Engineer: The target is a bacterial 4-vinyl reductase, possibly just one domain of it: MLRTMNKWLTEPQVLGQYMLRVFNSVENPERFFPLRQKLGLMEVEAGRWYPQTTLLKFFGSVLKTDGEDILFHMGLQLIAGTAFPPNVVTFQEAISSMDLGYTIAHRYQVGAMFGLRASGEMQLDIIAANPYPCPYDWGILQGIMKNWAPAARLSHDFSQGCRLDGETACHYHLIF

The starting design is a 64-residue minibinder: MSLKELAKKVIEKVKDPELRKELEEIIEEALKEGLEETLRRVLEAIKKNPLALFFIFFFFYPLR

Backbone model:
């Protein structure tokens, strides 16, 4: 369902701690220092709120300059670099934890990071309608799958549209 | 409720002694770094849904 923005809505914001986590989601974070300097993001404070569009500009520039593979790697490393508590046992619980973190790290935002729907006993359908770039989300989903459903198969269903092509969402299938 | 009281209530619900010790260390480090507002938001989320416990490690772990 599309949401209509109107003049009464406050611009979405992201917490500085989330931005710093993104910047450090590669082995060599100083590679981003020139871009961060250009965008005025060298002195991001963890407890401060920033316009989400600022982080989207960062991602857009990385995509343009370095391509999709770096964004995928960033998503993968975001998950791989995180210590996981034992109460997250299933793929679904890991996605739910990420959704809770998304709502903590964002304000004035509408919707979830990921939508989940069971499609029979052995399949999950995943919808990503958040504003972040598709290759980054793909890396995150792969990282989650590797940790909580390593025997499953995750596919990106381009037949239903893709955010990189200007559509509102990406669609994925996890088959156990 | 004070941030210390909130943290104590969240930690008391965690049964795993090793996890409790890690949480105490992360919370102390977050307080030293002046991240009180973010820590409160995370702790309130954990009270509502224990799955949010993952996010405290996601957000605060690198600060250690």

How does it sit?

Analyst: It has no reliable placement on the target. Every structure and binding effect here is a computed prediction, not a measurement. Mutations are always in the binder, and their contact partners belong to the target.

Engineer: With no contacts to go on, what do E25K, I26M, Y61K and L63F do?

Analyst: The variant ranks better and becomes the current lead. In the binder's tail, Phe63 rests against Arg21, Asn24, Ser25 and Gly81, while the Lys61 backbone hydrogen-bonds to Arg21. Binder Lys25 and Met26 make no lasting contact. The tail may supply an anchor, though no mutation is isolated.

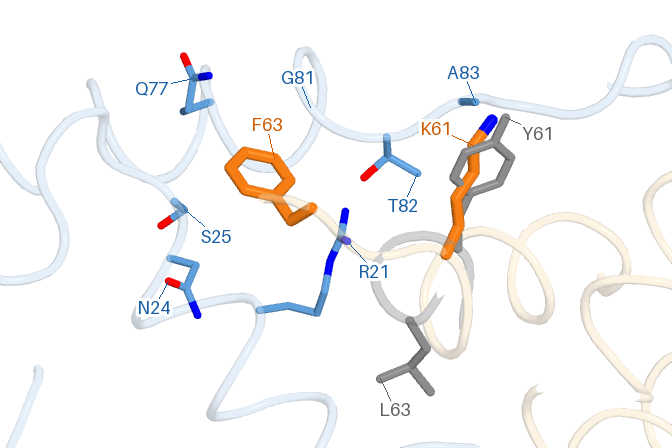
L63F and Y61K near target Arg21, Asn24 and Gly81, with the old binder overlaid on the new pose, old side chains gray, new ones orange and target residues blue. The close-ups each come from a single predicted structure, whose polar contacts are dashed; only those that persist from model to model count as bonds in the text.

Engineer: L35V shortens a loop residue lying against Ala46. Does that matter?

Analyst: The ranking is about level, so Leu35 stays. Valine only grazes Gln17, Ala46 and Gly47, suggesting a peripheral position.

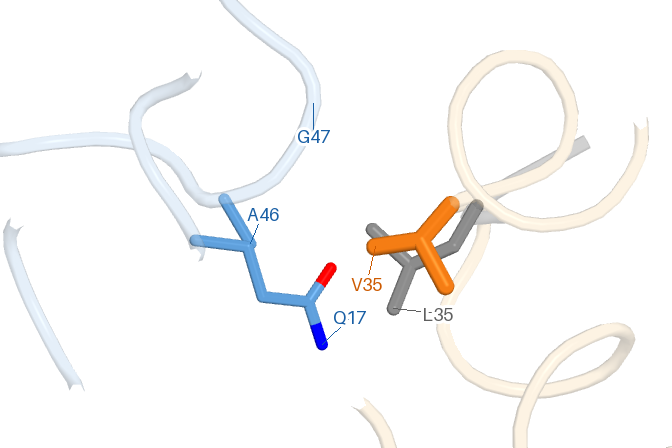
L35V beside target Gln17, Ala46 and Gly47.

Engineer: What about F58D in helix 4? The phenylalanine contacts Tyr18, Arg21, Leu78 and Thr82, and its backbone bonds to Arg21.

Analyst: That ranks far worse, with no dependable pose. Despite the nearby arginine, a small charged group probably cannot replace the ring's broad packing.

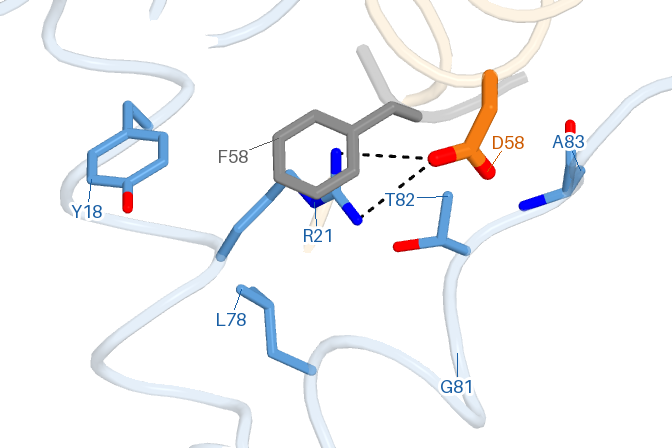
F58D with target Tyr18, Arg21, Leu78 and Thr82.

Engineer: And K47L with F57Y? Lys47 has no stable partner, while Phe57 lies against Ala83 and Pro85.

Analyst: The pair ranks far better and joins the current lead. Tyr57 keeps both contacts and adds Phe84, although binder Phe58 loses Leu78. Tyrosine may suit this target loop by offering a ring with a polar edge. Leu47 makes no steady contact but could stabilize the binder, so the credit is unresolved.

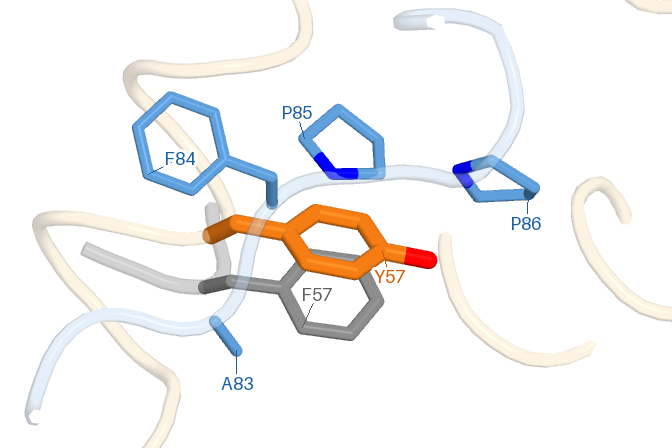
F57Y along target Ala83, Phe84 and Pro85.

Engineer: V42T changes a helix 3 valine that meets Ile104. How does it fare?

Analyst: It ranks better and is carried forward. Threonine has a similar shape, with a hydroxyl replacing a methyl, and only brushes Ile104. The contacts don't explain the gain.

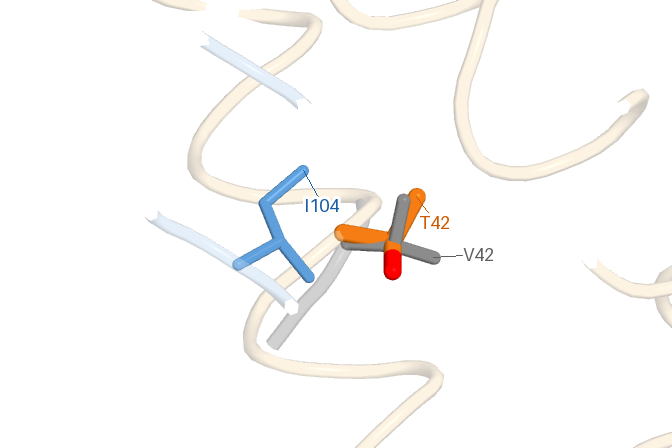
V42T next to target Ile104.

Engineer: Take T38V, L53F, F55W and F63A. Thr38 skims Leu15 and Gly47; Leu53 meets Pro85; Phe55 contacts Leu15, Gly101, Ile104 and Ala105; and Phe63 now includes Leu78 among its partners.

Analyst: Together they rank far worse. Val38 meets Leu15 and Phe53 keeps Pro85, but Trp55 trades Leu15 and Ala105 for Ser97 and Met98. Ala63 retains only Gly81, adding a backbone bond there, and Lys61 loses its Arg21 bond. The bulkier ring at 55 and the stripped tail are both plausible causes.

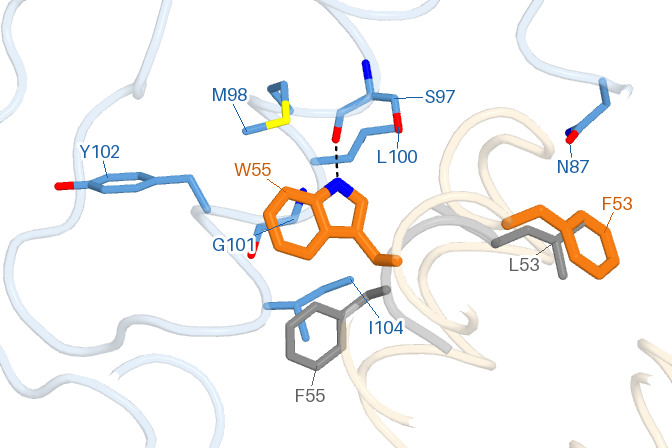
F55W and L53F with target Ser97, Met98, Gly101 and Ile104.

Engineer: What of R41D with F63L? Arg41 lies against Trp49 and Ile104 and hydrogen-bonds to the backbones of Thr103, Ile104 and His106. Phe63 covers the patch around Arg21 and Gly81.

Analyst: This variant ranks far worse. Asp41 has no steady partner, and Leu63 keeps just Arg21 and Gly81. Aspartate lacks arginine's reach and hydrogen-bond donors, and leucine covers less than a ring, so both may contribute.

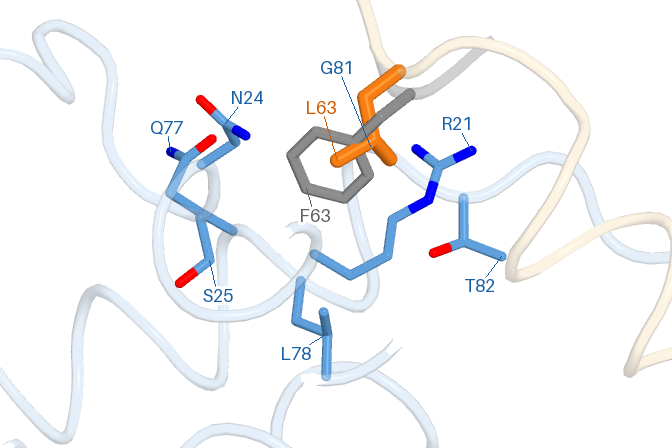
F63L near target Arg21, Asn24, Ser25 and Gly81.

Engineer: Consider L35F, E37D, R41Y and F58H. Leu35 grazes Gly47, Glu37 bonds to Trp49 and salt-bridges Arg107, Arg41 holds the backbone around Ile104, and Phe58 contacts Gln17, Tyr18 and Arg21.

Analyst: They rank far worse, and the pose shifts. Phe35 meets Gly47 and Arg48, Asp37 keeps only the salt bridge, and Tyr41 still bonds to Thr103 and His106. His58 moves its packing to Thr82 and Ala83, while binder Leu19, Ala45 and Pro50 lose contacts. The new interactions apparently don't repay the displaced ones.

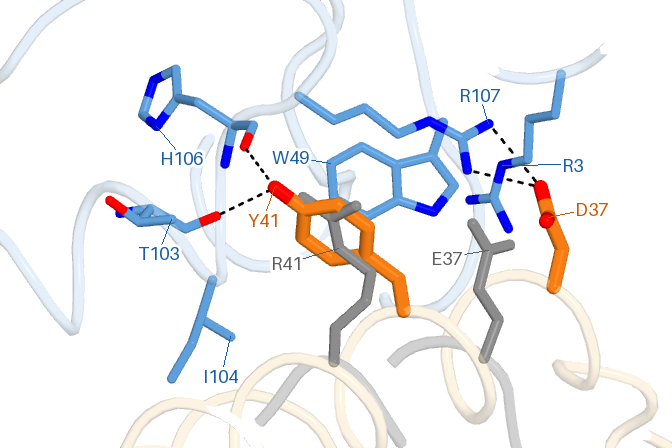
R41Y and E37D with target Trp49, His106 and Arg107.

Engineer: How about P50S, F55Y, F59E and R64Y? The backbones of Pro50, Phe59 and Arg64 bond to Asn87, Gln17 and Gly81, respectively. Phe55 sits by Ile104, and Phe59 against Leu15, Gln17 and Ala46.

Analyst: The result ranks far worse and cannot be placed reliably. Adding a hydroxyl and a charge near target Leu15 may be costly, since polar groups shed water reluctantly.

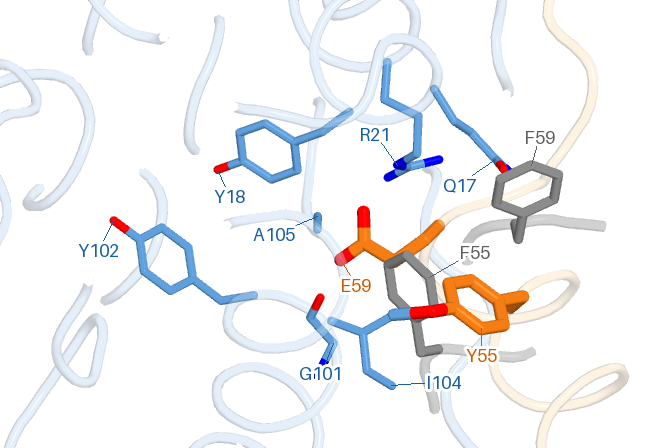
F55Y and F59E with target Gln17, Tyr18 and Ile104.

Engineer: And T42L, L51R, F54Y and F59I? Thr42 brushes Ile104, Leu51 touches Glu93 and bonds through its backbone to Ser97, and Phe59 sits by Leu15. Phe54 nestles among Thr82, Phe84, Pro85, Ser97, Met98 and Gly101.

Analyst: That set ranks far worse, without a settled pose. The pocket around binder Phe54 may have no room for a hydroxyl, but the other mutations could matter as much.

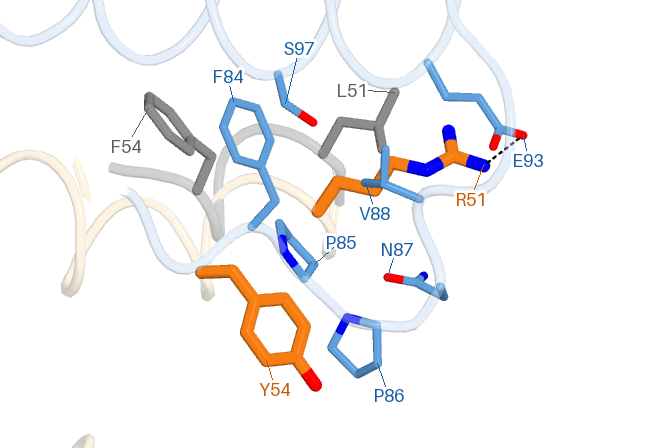
F54Y and L51R with target Phe84, Pro85, Glu93 and Ser97.

Engineer: L35F, R41Q, L51V and F59L alter residues touching Gly47, Trp49, Glu93 and Leu15, respectively. What happens?

Analyst: The design ranks far worse, and no clear pose emerges. Glutamine may be too short for arginine's bonding pattern, while valine and leucine offer less surface than the residues they replace.

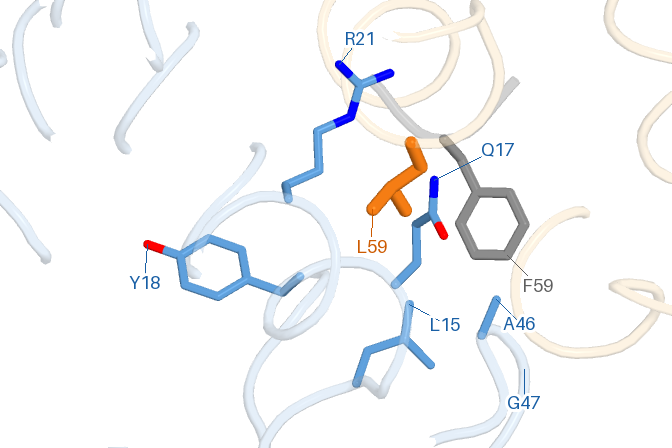
F59L beside target Leu15, Gln17 and Ala46.

Engineer: What does E37R do alone, given the glutamate's bonds to Trp49 and Arg107?

Analyst: It ranks far worse, leaving the placement uncertain. The reversal would set a positive charge against target Arg107, probably turning attraction into repulsion.

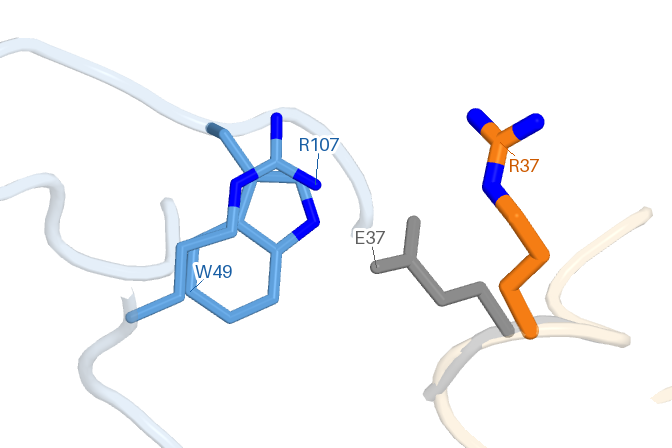
E37R near target Trp49 and Arg107, with the variant overlaid on the earlier pose.

Engineer: Take T38I, Y57F, F59Y and R64I. Thr38 skims Leu15, Tyr57 spans Ala83 to Pro85, Phe59 contacts Leu15, Gln17 and Ala46, and Arg64 bonds to Gly81.

Analyst: The combination ranks far worse. Ile38 gains packing and Tyr59 swings toward Ile104, bonding to the Gly101 backbone. However, Phe57 keeps only Ala83, Ile64 hardly reaches Gly81, and binder Glu37 loses its salt bridge. The rearranged center seems to come at the expense of the edges.

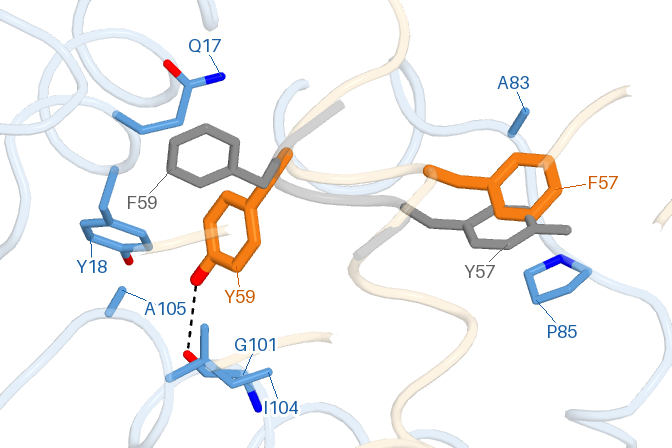
F59Y and Y57F with target Gln17, Ala83, Gly101 and Ile104.

Engineer: What about L19F, T42V, L53I and F55Q? Leu19 meets Pro86, Leu53 meets Pro85, and Thr42 grazes Ile104, which Phe55 also contacts.

Analyst: This ranks far worse, with no trustworthy pose. Glutamine probably suits the nonpolar patch around target Ile104 poorly, and T42V undoes an earlier gain.

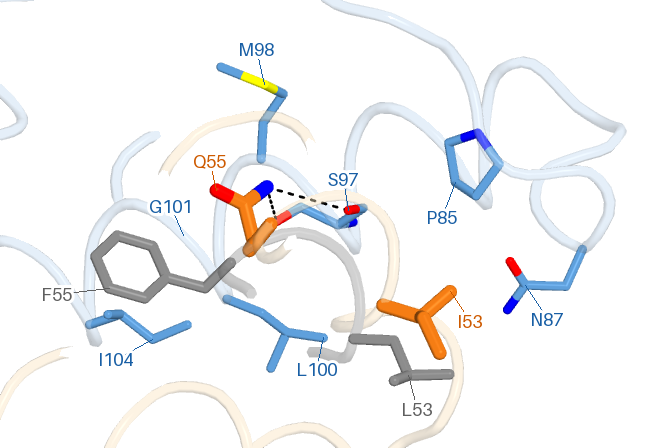
F55Q and L53I with target Pro85, Gly101 and Ile104.

Engineer: And A45V, F55L, Y57K and F59Q? Ala45 and Phe55 share Ile104, Tyr57 lies along Phe84, and Phe59 touches Leu15.

Analyst: The variant ranks far worse and lacks a defined placement. Removing three rings together likely takes away much of the binder's packing face.

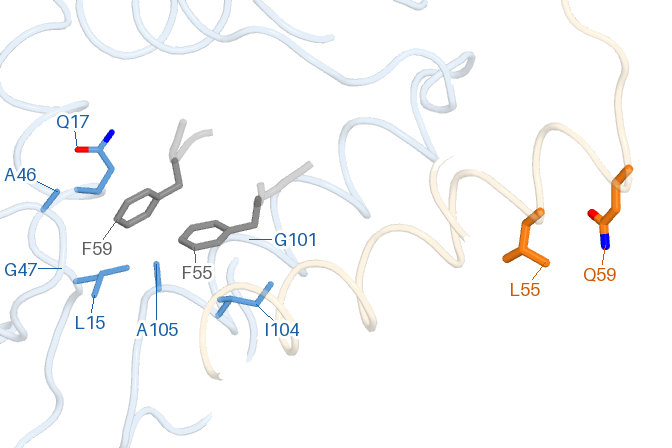
F59Q and F55L near target Leu15, Gln17 and Ile104, with the variant overlaid on the earlier pose.

Engineer: How do T42M, F54Y, F55N and F59I fare? Thr42 and Phe55 adjoin Ile104, Phe54 sits by Met98, and Phe59 by Ala46.

Analyst: They rank far worse, with the pose unresolved. Extra polarity at binder positions 54 and 55 may disrupt hydrophobic packing, though neither change appears alone.

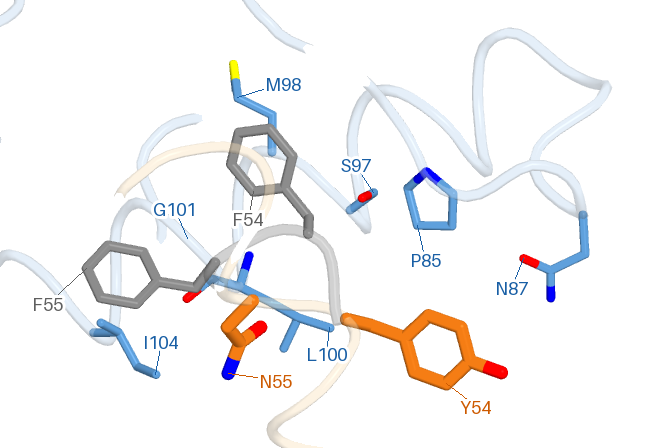
F54Y and F55N with target Pro85, Met98 and Ile104.

Engineer: Consider A45Y, A52I, F54H and F58N. The alanines touch Ile104 and Leu100, respectively, while the rings' partners include Met98 and Tyr18.

Analyst: That design ranks far worse and finds no convincing position. Bulk in place of alanine could crowd the target helix, while histidine and asparagine sacrifice nonpolar surface.

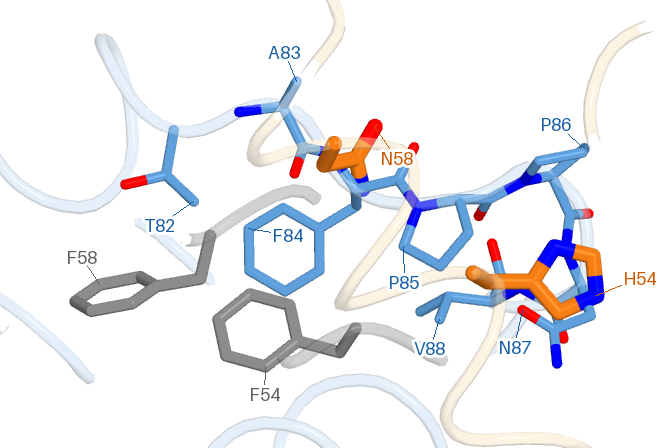
F54H and F58N near target Thr82, Phe84 and Pro85, with the variant overlaid on the earlier pose.

Engineer: What of L51Y with F58Q? Leu51 rests on Glu93, and Phe58 on Gln17, Tyr18 and Arg21.

Analyst: The pair ranks far worse, with no reliable pose. As with aspartate, histidine and asparagine, a polar replacement at binder position 58 seems unsuitable, although Tyr51 may contribute.

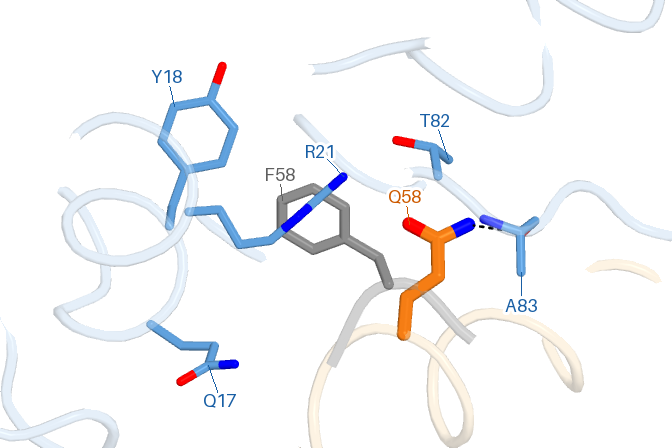
F58Q beside target Gln17, Tyr18 and Arg21.

Engineer: And L53A with F63A? Leu53 contacts Pro85, and Phe63 contacts Arg21, Asn24, Ser25, Leu78 and Gly81.

Analyst: It ranks far worse than the current lead. Ala53 scarcely reaches Pro85, Ala63 keeps only Gly81, and binder Lys61 and Arg64 lose their backbone bonds. The ring may hold the tail where those bonds can form.

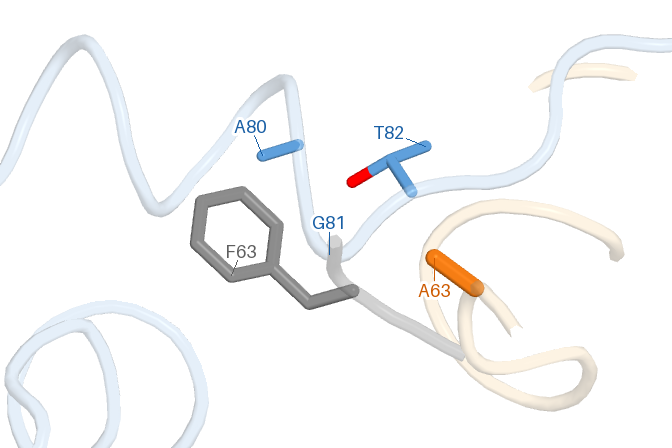
F63A near target Ala80, Gly81 and Thr82, with the old binder overlaid on the new pose.

Engineer: Which design comes out best overall?

Analyst: The one carrying E25K, I26M, V42T, K47L, F57Y, Y61K and L63F. It ranks far better than the start and has a confidently predicted interface: MSLKELAKKVIEKVKDPELRKELEKMIEEALKEGLEETLRRTLEAILKNPLALFFIYFFFKPFR

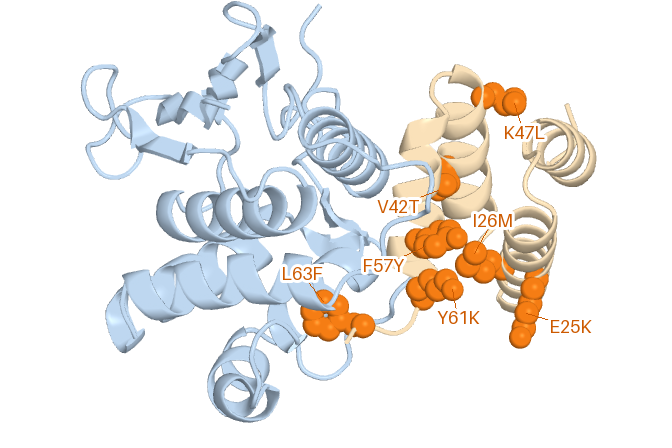
The final complex, with the target pale blue, the binder pale orange and side chains that differ from the start as orange spheres.

Engineer: So what does this target want from a binder?

Analyst: The predictions favor an aromatic helix 4 on the binder: Phe54 between target Phe84 and Met98, Phe55 against Ile104, Tyr57 along the Ala83 to Pro85 loop, Phe58 against Tyr18 and Arg21, and Phe59 by Leu15. In the tail, they favor a ring at 63, flanked by backbone hydrogen bonds to target Arg21 and Gly81.

On binder helix 3, they prefer glutamate at 37 facing Trp49 and Arg107, a long hydrogen-bond donor like arginine at 41, and threonine over valine at 42. Position 35 tolerates valine.

The clearest things to avoid are a positive charge at binder position 37 and aspartate at 58, since each appears as a single mutation. Shrinking the interface phenylalanines, making them polar or enlarging binder Ala45 and Ala52 also looks unfavorable, though that evidence comes from combined mutations.